Target, a bacterial fluoroacetyl-CoA-specific thioesterase-like domain-containing protein: MEKPTEYTLTWEVTDEMTAKRIGSAGSKILSTPNMVALMEGAALELAKAYLDEGMTTVGAEIHCRHLAPTPVGMKVSATARLRSIERRKMWFDLEVFDEKGKCGEGSHLRIMVTPKGIQDKAGQ

Starting binder, an antibody Fv: VH: QITLKESGPTLVKPTQTLTLTCTVSGFSGKVPDDHWIRQPPGKALEWLGVILLLGDTRYNAAFMSRLTITKDNSKNQVVLTMNNMDPVDTATYYCARYVYGPKDEHYWGQGTLVTVSS VL: DIQMTQSPSSLSASVGDRVTITCKASQDVSDELAWYQQKPGKAPKLLIYDASTRATGVPDRFSGSGYGTDFTFTISSLQPEDIATYFCQQLHKTPYTFGQGTKLEIK

Predicted complex (target, then binder):
Amino acid sequence: MEKPTEYTLTWEVTDEMTAKRIGSAGSKILSTPNMVALMEGAALELAKAYLDEGMTTVGAEIHCRHLAPTPVGMKVSATARLRSIERRKMWFDLEVFDEKGKCGEGSHLRIMVTPKGIQDKAGQ
Amino acid sequence: QITLKESGPTLVKPTQTLTLTCTVSGFSGKVPDDHWIRQPPGKALEWLGVILLLGDTRYNAAFMSRLTITKDNSKNQVVLTMNNMDPVDTATYYCARYVYGPKDEHYWGQGTLVTVSS
Amino acid sequence: DIQMTQSPSSLSASVGDRVTITCKASQDVSDELAWYQQKPGKAPKLLIYDASTRATGVPDRFSGSGYGTDFTFTISSLQPEDIATYFCQQLHKTPYTFGQGTKLEIK
């Protein structure tokens, strides 16, 4: 079975995904931190295809360029593409599109780990 | 059960090109890094290079100008090509597959002795 | 390139002795260090990875410790079947270099 080398995650932008505080005036557009969360979510799902049972990944690095605003109610999609795997390091390229076109891009590093192994090394 | 076996010539003349093939059997579903490593008689292990799952390679700079690692996924083979062999290149050549999971596993072939002499 | 310097280059010990081998990296390699056992005429066998984690099926008399540049491999009670050459390898940065090896003999 061939493993996927890309994955697309789609959200509809909600008020909770904007920079404004609830109940106050402000921007009705997707915030940069939530674009980052969408990017990371796409890479996280793609990474699962490469994990043995009992493994997960943790994010170690993310670069995001927020290129255009996306308004509340519009769909926004991040596509993660696997660039490389070396040992436990997985590098991803990321692109973000909304219904108007490209609105973001970046790169991301995830590390393959066991959840218990990280806790044990930290001394509990 | 994973097994690795190196195959190719055991005697080459100086200046000739060495080609060794590592055949991997019993492997499925894991993310491997495939290494070539050599050991001159009675001496330390020397790391030559690695080919990664997606086909990228990394080489030891000491051998970089004459070393190529390729793979053929349809045949489960990893191929070492080393140009311009010299008597100092006489060694046992190993392929090894390093697998990263809940526990790491390193699988080594038996090795093949390659003698470089006139 | 990261150089791995192993000491001693050889040693002789009696059955039941505690044996210690060190490996020093010329640069920080975090915990990305492996230890191997190689018996004559055989390929190396992985004993320890990530500096301190025993590989599957490896007896608990074998252990490793260290982080950064200084690493220690220990056999707590030497057995006759432990005659071998032992190598470290850093897996932090290519080239993934090996130590020069430690030849261990009984008696």

Heavy-chain residues carry the prefix H:, light-chain residues L:, and target residues none. Numbering runs sequentially along each chain, without an antibody scheme. All structures and outcomes here are computed predictions, untested by experiment.

The site centres on a target strand, L82 to E86, and the loop after it, which carries R87 and R88. At the start, L:E32, L:D50 and H:D104 form salt bridges to one or both arginines, H:Y100 lies against them, and H:R58 pairs with E86. Hydrophobic heavy-chain residues cover Y50, L82 and I85.

Candidate 1 swaps Y to G at position H:100 and, compared with the starting design, is predicted to reduce affinity. In CDR-H3, the tyrosine rests against R87 and R88, whereas glycine only grazes D52. H:D104 gains a salt bridge to R87, but the backbone of L:L91 loses its hydrogen bond to that arginine. The extra charge pairing apparently cannot replace the ring. The starting design remains the running best.

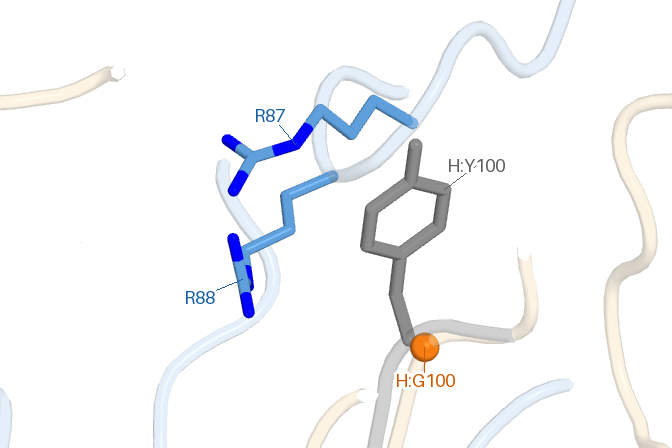
Y to G at position H:100, with the old side chain in gray, the new residue in orange, and target residues R87 and R88 in blue. Only one of the repeated predictions is pictured each time, with dashes for its possible hydrogen bonds; some don't hold up in repeat predictions, and the text doesn't count them.

With candidate 2, D to Y at position H:56, the modelled binder holds the target far less firmly. The CDR-H2 aspartate only brushes R83 and S84, and with tyrosine the prediction settles on no reliable arrangement. A bulky ring may fit poorly beside the strand, but there are no contacts to confirm this.

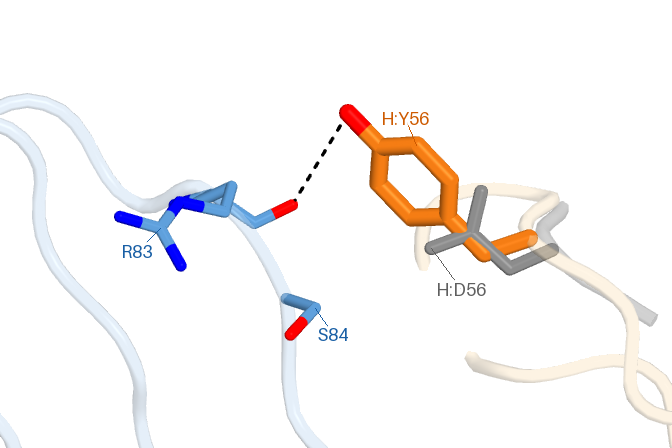
D to Y at position H:56, beside R83 and S84.

Candidate 3, K to N at position H:103, is expected to leave the binder sticking about as before. Neither side chain makes a lasting target contact from this CDR-H3 position, which fits the lack of effect. The swap is not kept.

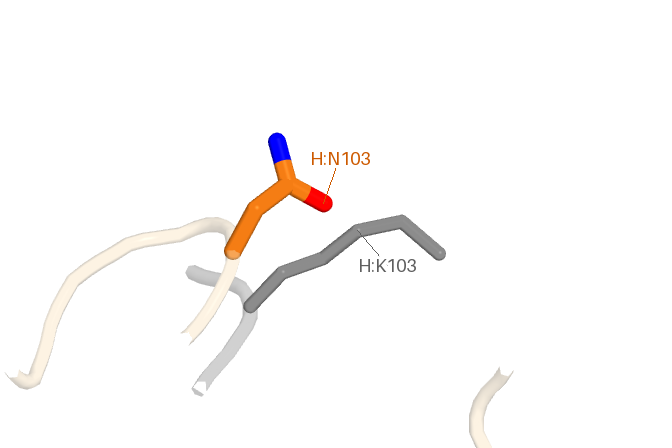
K to N at position H:103, with no target residue near enough to draw.

Candidate 4, D to E at position H:33, performs better against the target than the running best in the prediction. Both acids hydrogen-bond from CDR-H1 to the backbone of R87. Glutamate, longer by a methylene, also presses against that residue, and L:Y96 now does too. The extra reach plausibly allows a closer fit while preserving the bond. This becomes the running best.

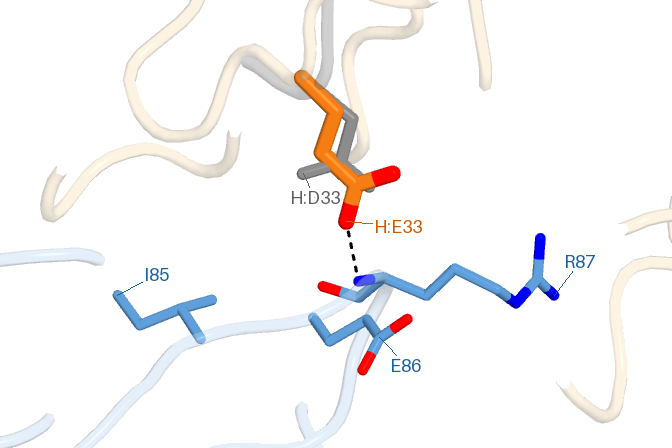
D to E at position H:33, with I85, E86 and R87.

Candidate 5, S to L at position L:30, is expected to bind much as the running best does. Neither serine nor leucine engages the target steadily from this spot in CDR-L1, so the added hydrophobic surface seems to find no partner. The running best is unchanged.

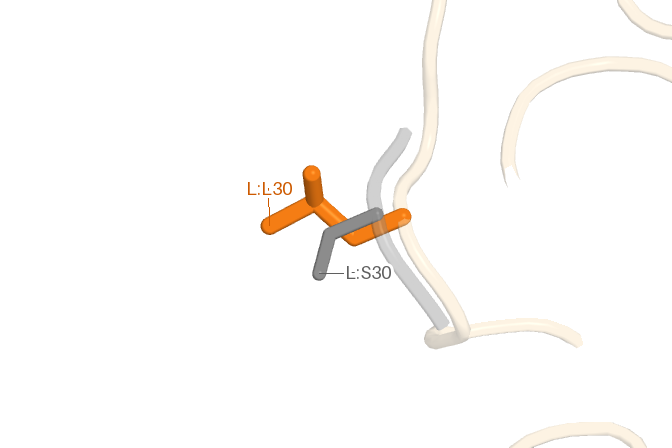
S to L at position L:30, with no target residue in drawing range.

Candidate 6 combines K to I at position H:103 with S to T at position L:52 and, versus the running best, is computed to bind about equally well. Neither the CDR-H3 nor the CDR-L2 position holds a target contact before or after. Elsewhere, packing lapses between H:Y100 and R88 and between L:Y96 and R87, at no evident cost. Neither swap is kept.

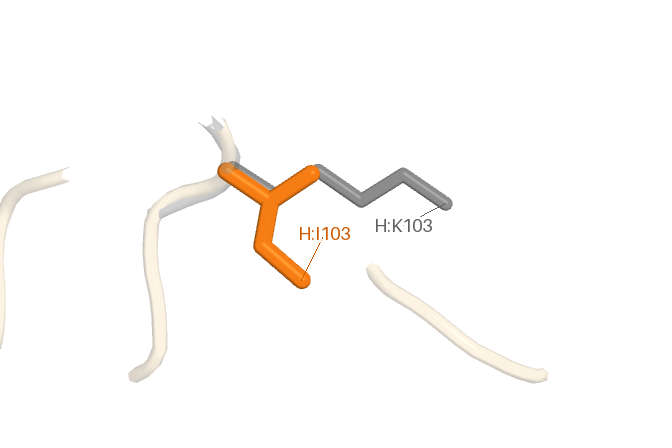
K to I at position H:103, with no target residue close enough to show.

Candidate 7 pairs K to E at position H:103 with S to L at position L:30 and, compared with the running best, is predicted to enhance affinity. The lysine has no stable contact, while the glutamate just reaches R88, and position L:30 stays disengaged. The backbone of H:G101 gains a hydrogen bond to R88, although L:D50 loses its salt bridge there and L:Y96 its packing against R87.

An acid may suit the nearby arginines, and the leucine alone makes no clear difference in candidate 5. Still, the glutamate is untested without it, so the gain belongs to the pair. Both swaps enter the running best.

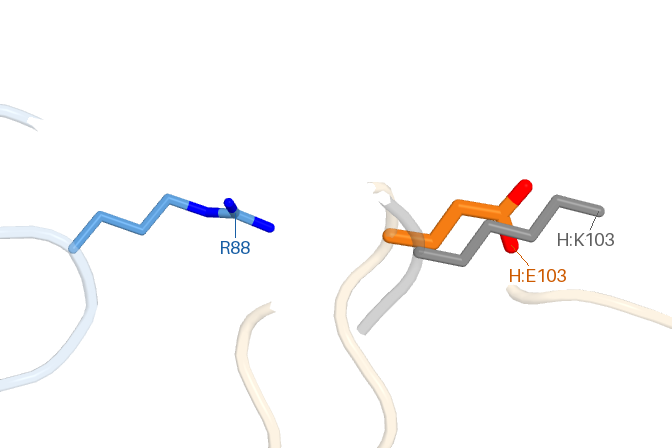
K to E at position H:103, near R88.

With candidate 8, Y to D at position H:100, the binder is predicted to hold the target much less firmly. In the running best, the tyrosine lies against both arginines and also hydrogen-bonds to R87. Aspartate still touches both and forms a salt bridge with R87, but L:E32 loses its own bridge to that residue. The bond from H:G101 to R88 and the packing of H:L54 against S84 also go, while L:D50 regains R88 and L:Y96 regains R87. Another acid may simply compete with those already present, without supplying the ring's broad surface. Tyrosine stays.

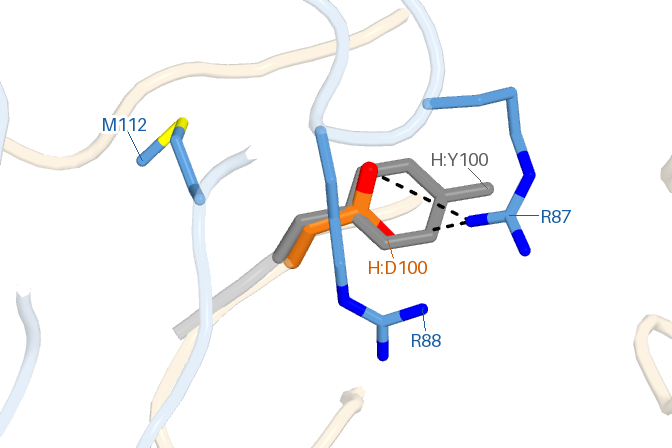
Y to D at position H:100, with R87, R88 and M112.

Candidate 9, Y to W at position H:100, makes the modelled binder stick far less tightly. Tryptophan still lies against R87 and R88 but lacks the hydrogen bond to R87. Again H:G101 loses its bond to R88 as L:D50 recovers its salt bridge. Aromatic character alone appears insufficient, and tyrosine's size and hydroxyl probably both matter. The swap is dropped.

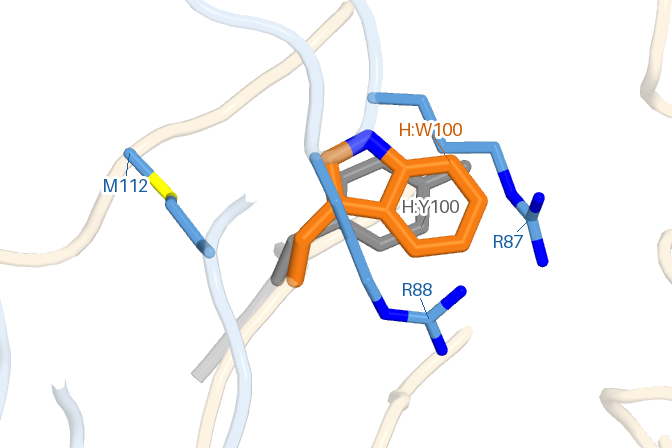
Y to W at position H:100, with R87, R88 and M112.

Candidate 10, P to Q at position H:32, is predicted to perform better against the target than the running best. Neither residue makes a steady target contact, but the neighbouring H:E33 recovers packing against R87 that has slipped since candidate 4. Proline restricts the backbone, so replacing it may let CDR-H1 settle more favorably, though the evidence is indirect. The swap is carried forward.

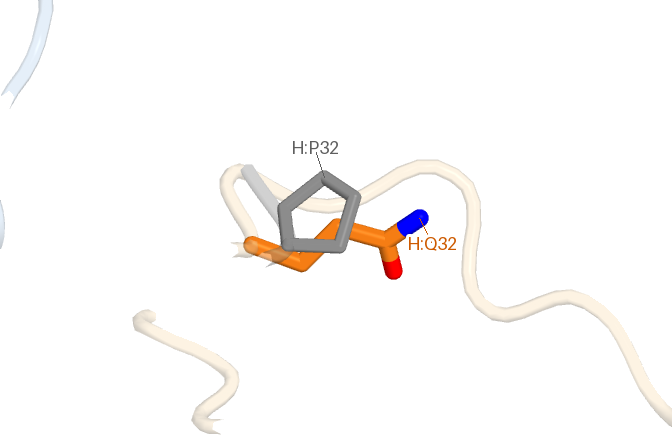
P to Q at position H:32, with no target residue near enough to draw.

Candidate 11, E to K at position H:103, is expected to bind about as avidly as the running best. Both side chains merely skim R88, and H:V31 loses its packing against I85. Since reversing the charge costs nothing clear here, simple attraction to R88 is a doubtful explanation for candidate 7. The running best keeps glutamate.

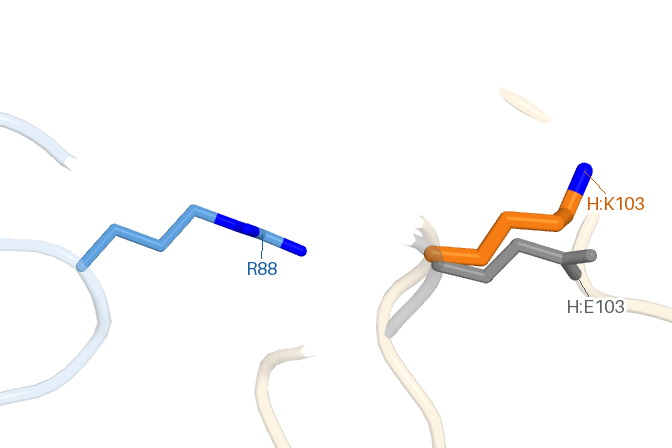
E to K at position H:103, near R88.

Versus the running best, candidate 12, E to L at position H:33, is computed to bind worse. Leucine nestles against E86 and R87, but its side chain cannot make glutamate's hydrogen bond to the R87 backbone. Packing alone seems a poor substitute for that polar anchor, and the swap is set aside.

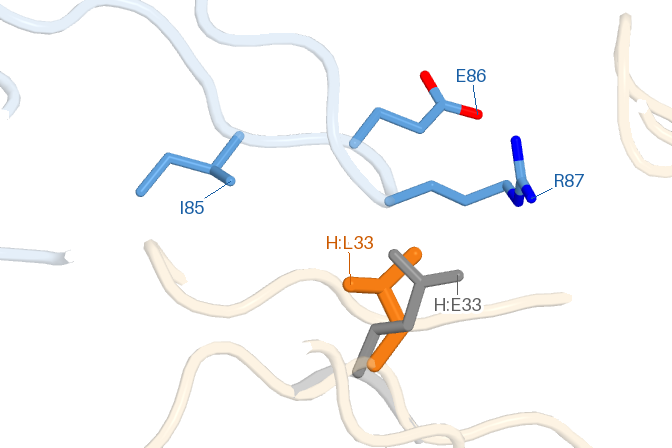
E to L at position H:33, with I85, E86 and R87.

Candidate 13 joins L to I at position H:52 with G to A at position H:101 and, compared with the running best, is predicted to reduce affinity sharply. In CDR-H2, isoleucine meets E86 as leucine does. Alanine touches M55 but loses glycine's backbone hydrogen bond to R88. Also lost are the hydrogen bond from H:Y100 to R87 and the packing of H:V31 against I85 and H:E33 against R87, while L:D50 regains its bridge to R88.

The added methyl may distort CDR-H3, or the branched isoleucine may shift its neighbours. Neither swap is tested alone, and neither is kept.

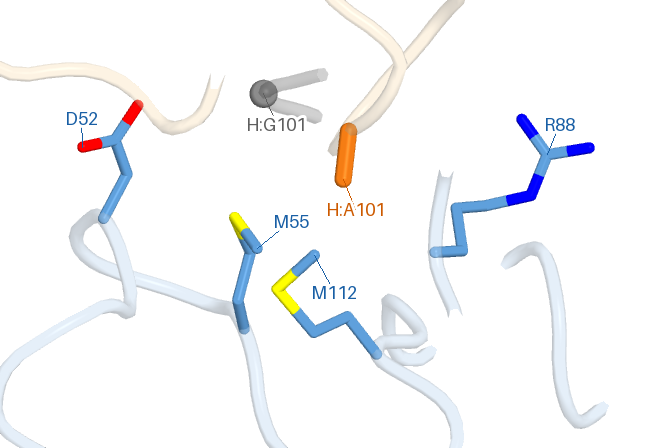
G to A at position H:101, with D52, M55, R88 and M112.

With candidate 14, G to E at position H:29, the modelled binder holds the target about as firmly as before. A glancing contact from CDR-H1 to K3 becomes a backbone hydrogen bond. H:D56 and H:R58 gain hydrogen bonds to S84, and L:E32 gains a salt bridge to K89. These additions do not explain the flat result, although polar contacts often only repay the cost of displacing water. Glycine stays.

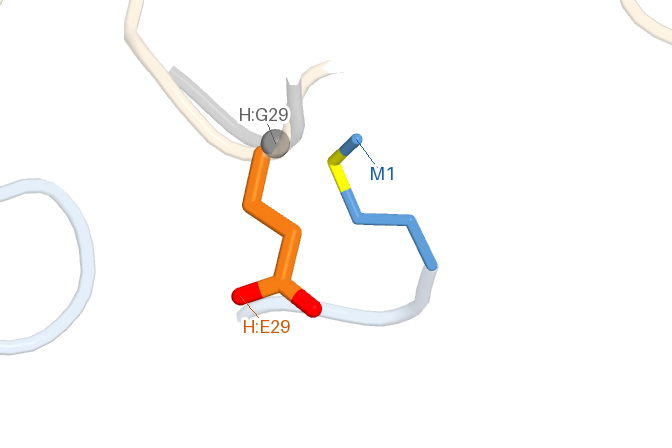
G to E at position H:29, with target residue M1.

Candidate 15, E to K at position H:33, is expected to make the binder stick much less tightly. Glutamate bonds to the backbone of R87 and rests against that residue, whereas the lysine variant yields no trustworthy placement. Lysine removes a hydrogen-bond acceptor and would bring positive charge toward the arginines, either of which could account for the loss. The running best is unchanged.

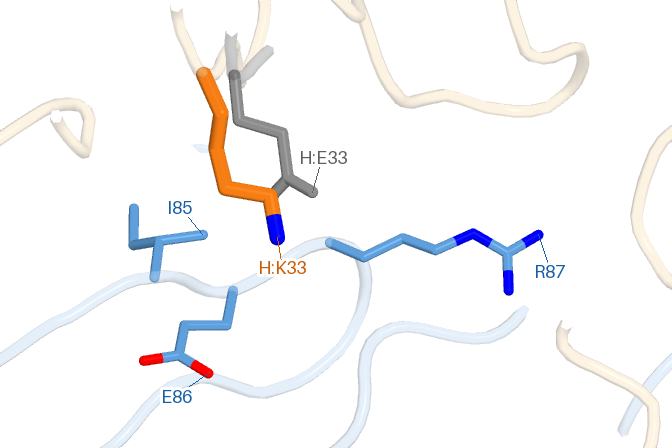
E to K at position H:33, with I85, E86 and R87.

Candidate 16, E to D at position H:103, is predicted to perform on par with the running best. The shorter acid grazes R88 just as glutamate does, and a new salt bridge from L:E32 to K89 brings no clear benefit. This fits a tolerant position at the rim of the interface. The swap is not adopted.

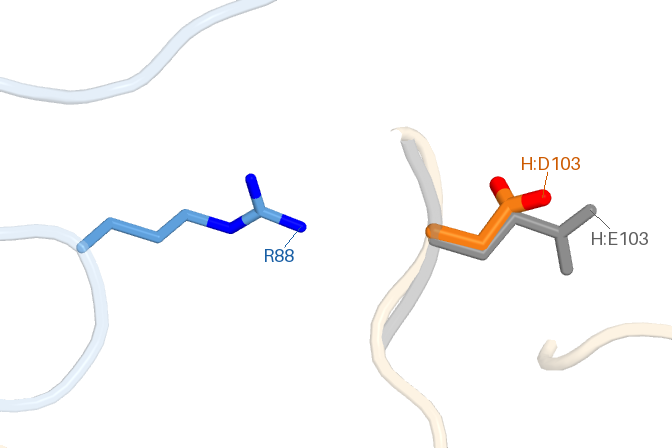
E to D at position H:103, near R88.

The overall best is candidate 10, predicted to bind far better than the start, with a confidently modelled interface. It carries P to Q at position H:32, D to E at position H:33, K to E at position H:103 and S to L at position L:30.

Its sequence: VH: QITLKESGPTLVKPTQTLTLTCTVSGFSGKVQEDHWIRQPPGKALEWLGVILLLGDTRYNAAFMSRLTITKDNSKNQVVLTMNNMDPVDTATYYCARYVYGPEDEHYWGQGTLVTVSS VL: DIQMTQSPSSLSASVGDRVTITCKASQDVLDELAWYQQKPGKAPKLLIYDASTRATGVPDRFSGSGYGTDFTFTISSLQPEDIATYFCQQLHKTPYTFGQGTKLEIK

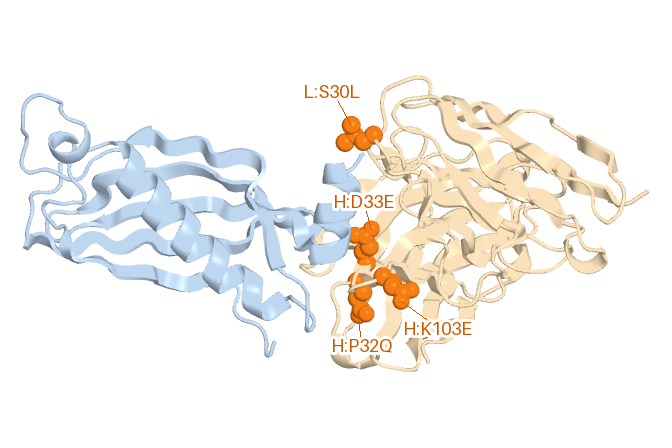
The whole final complex, with the target in pale blue, the binder in pale orange, and side chains that differ from the start as orange spheres.

The predictions favor a binder fitted closely around R87 and R88. Position H:33 prefers glutamate, long enough to both pack against R87 and hydrogen-bond to its backbone, with glutamine preferred over proline next door at H:32. Position H:100 prefers tyrosine, which spans both arginines and bonds to R87. Glycine at H:101 offers its backbone to R88, although its importance is not isolated.

Several supporting positions are never varied alone, so their roles rest on modelled contacts. The acids L:E32, H:D104 and L:D31 pair with R87, R88 and K121 respectively, while the bases H:R58 and H:K30 pair with E86 and D52. L:L91 and L:Y96 add packing and hydrogen bonds around E86 and R87. Nonpolar H:V31 and H:L52 to H:L54 cover Y50, M112 and the strand, and H:P102 rests against D52 and M55.

The predictions argue against glycine, aspartate or tryptophan at H:100, leucine or lysine at H:33, tyrosine at H:56, and isoleucine at H:52 combined with alanine at H:101. Single swaps at H:29, H:103 and L:30 change little. Around the arginines, they favor side chains with suitable reach and hydrogen-bonding groups over the simple addition of charge or bulk.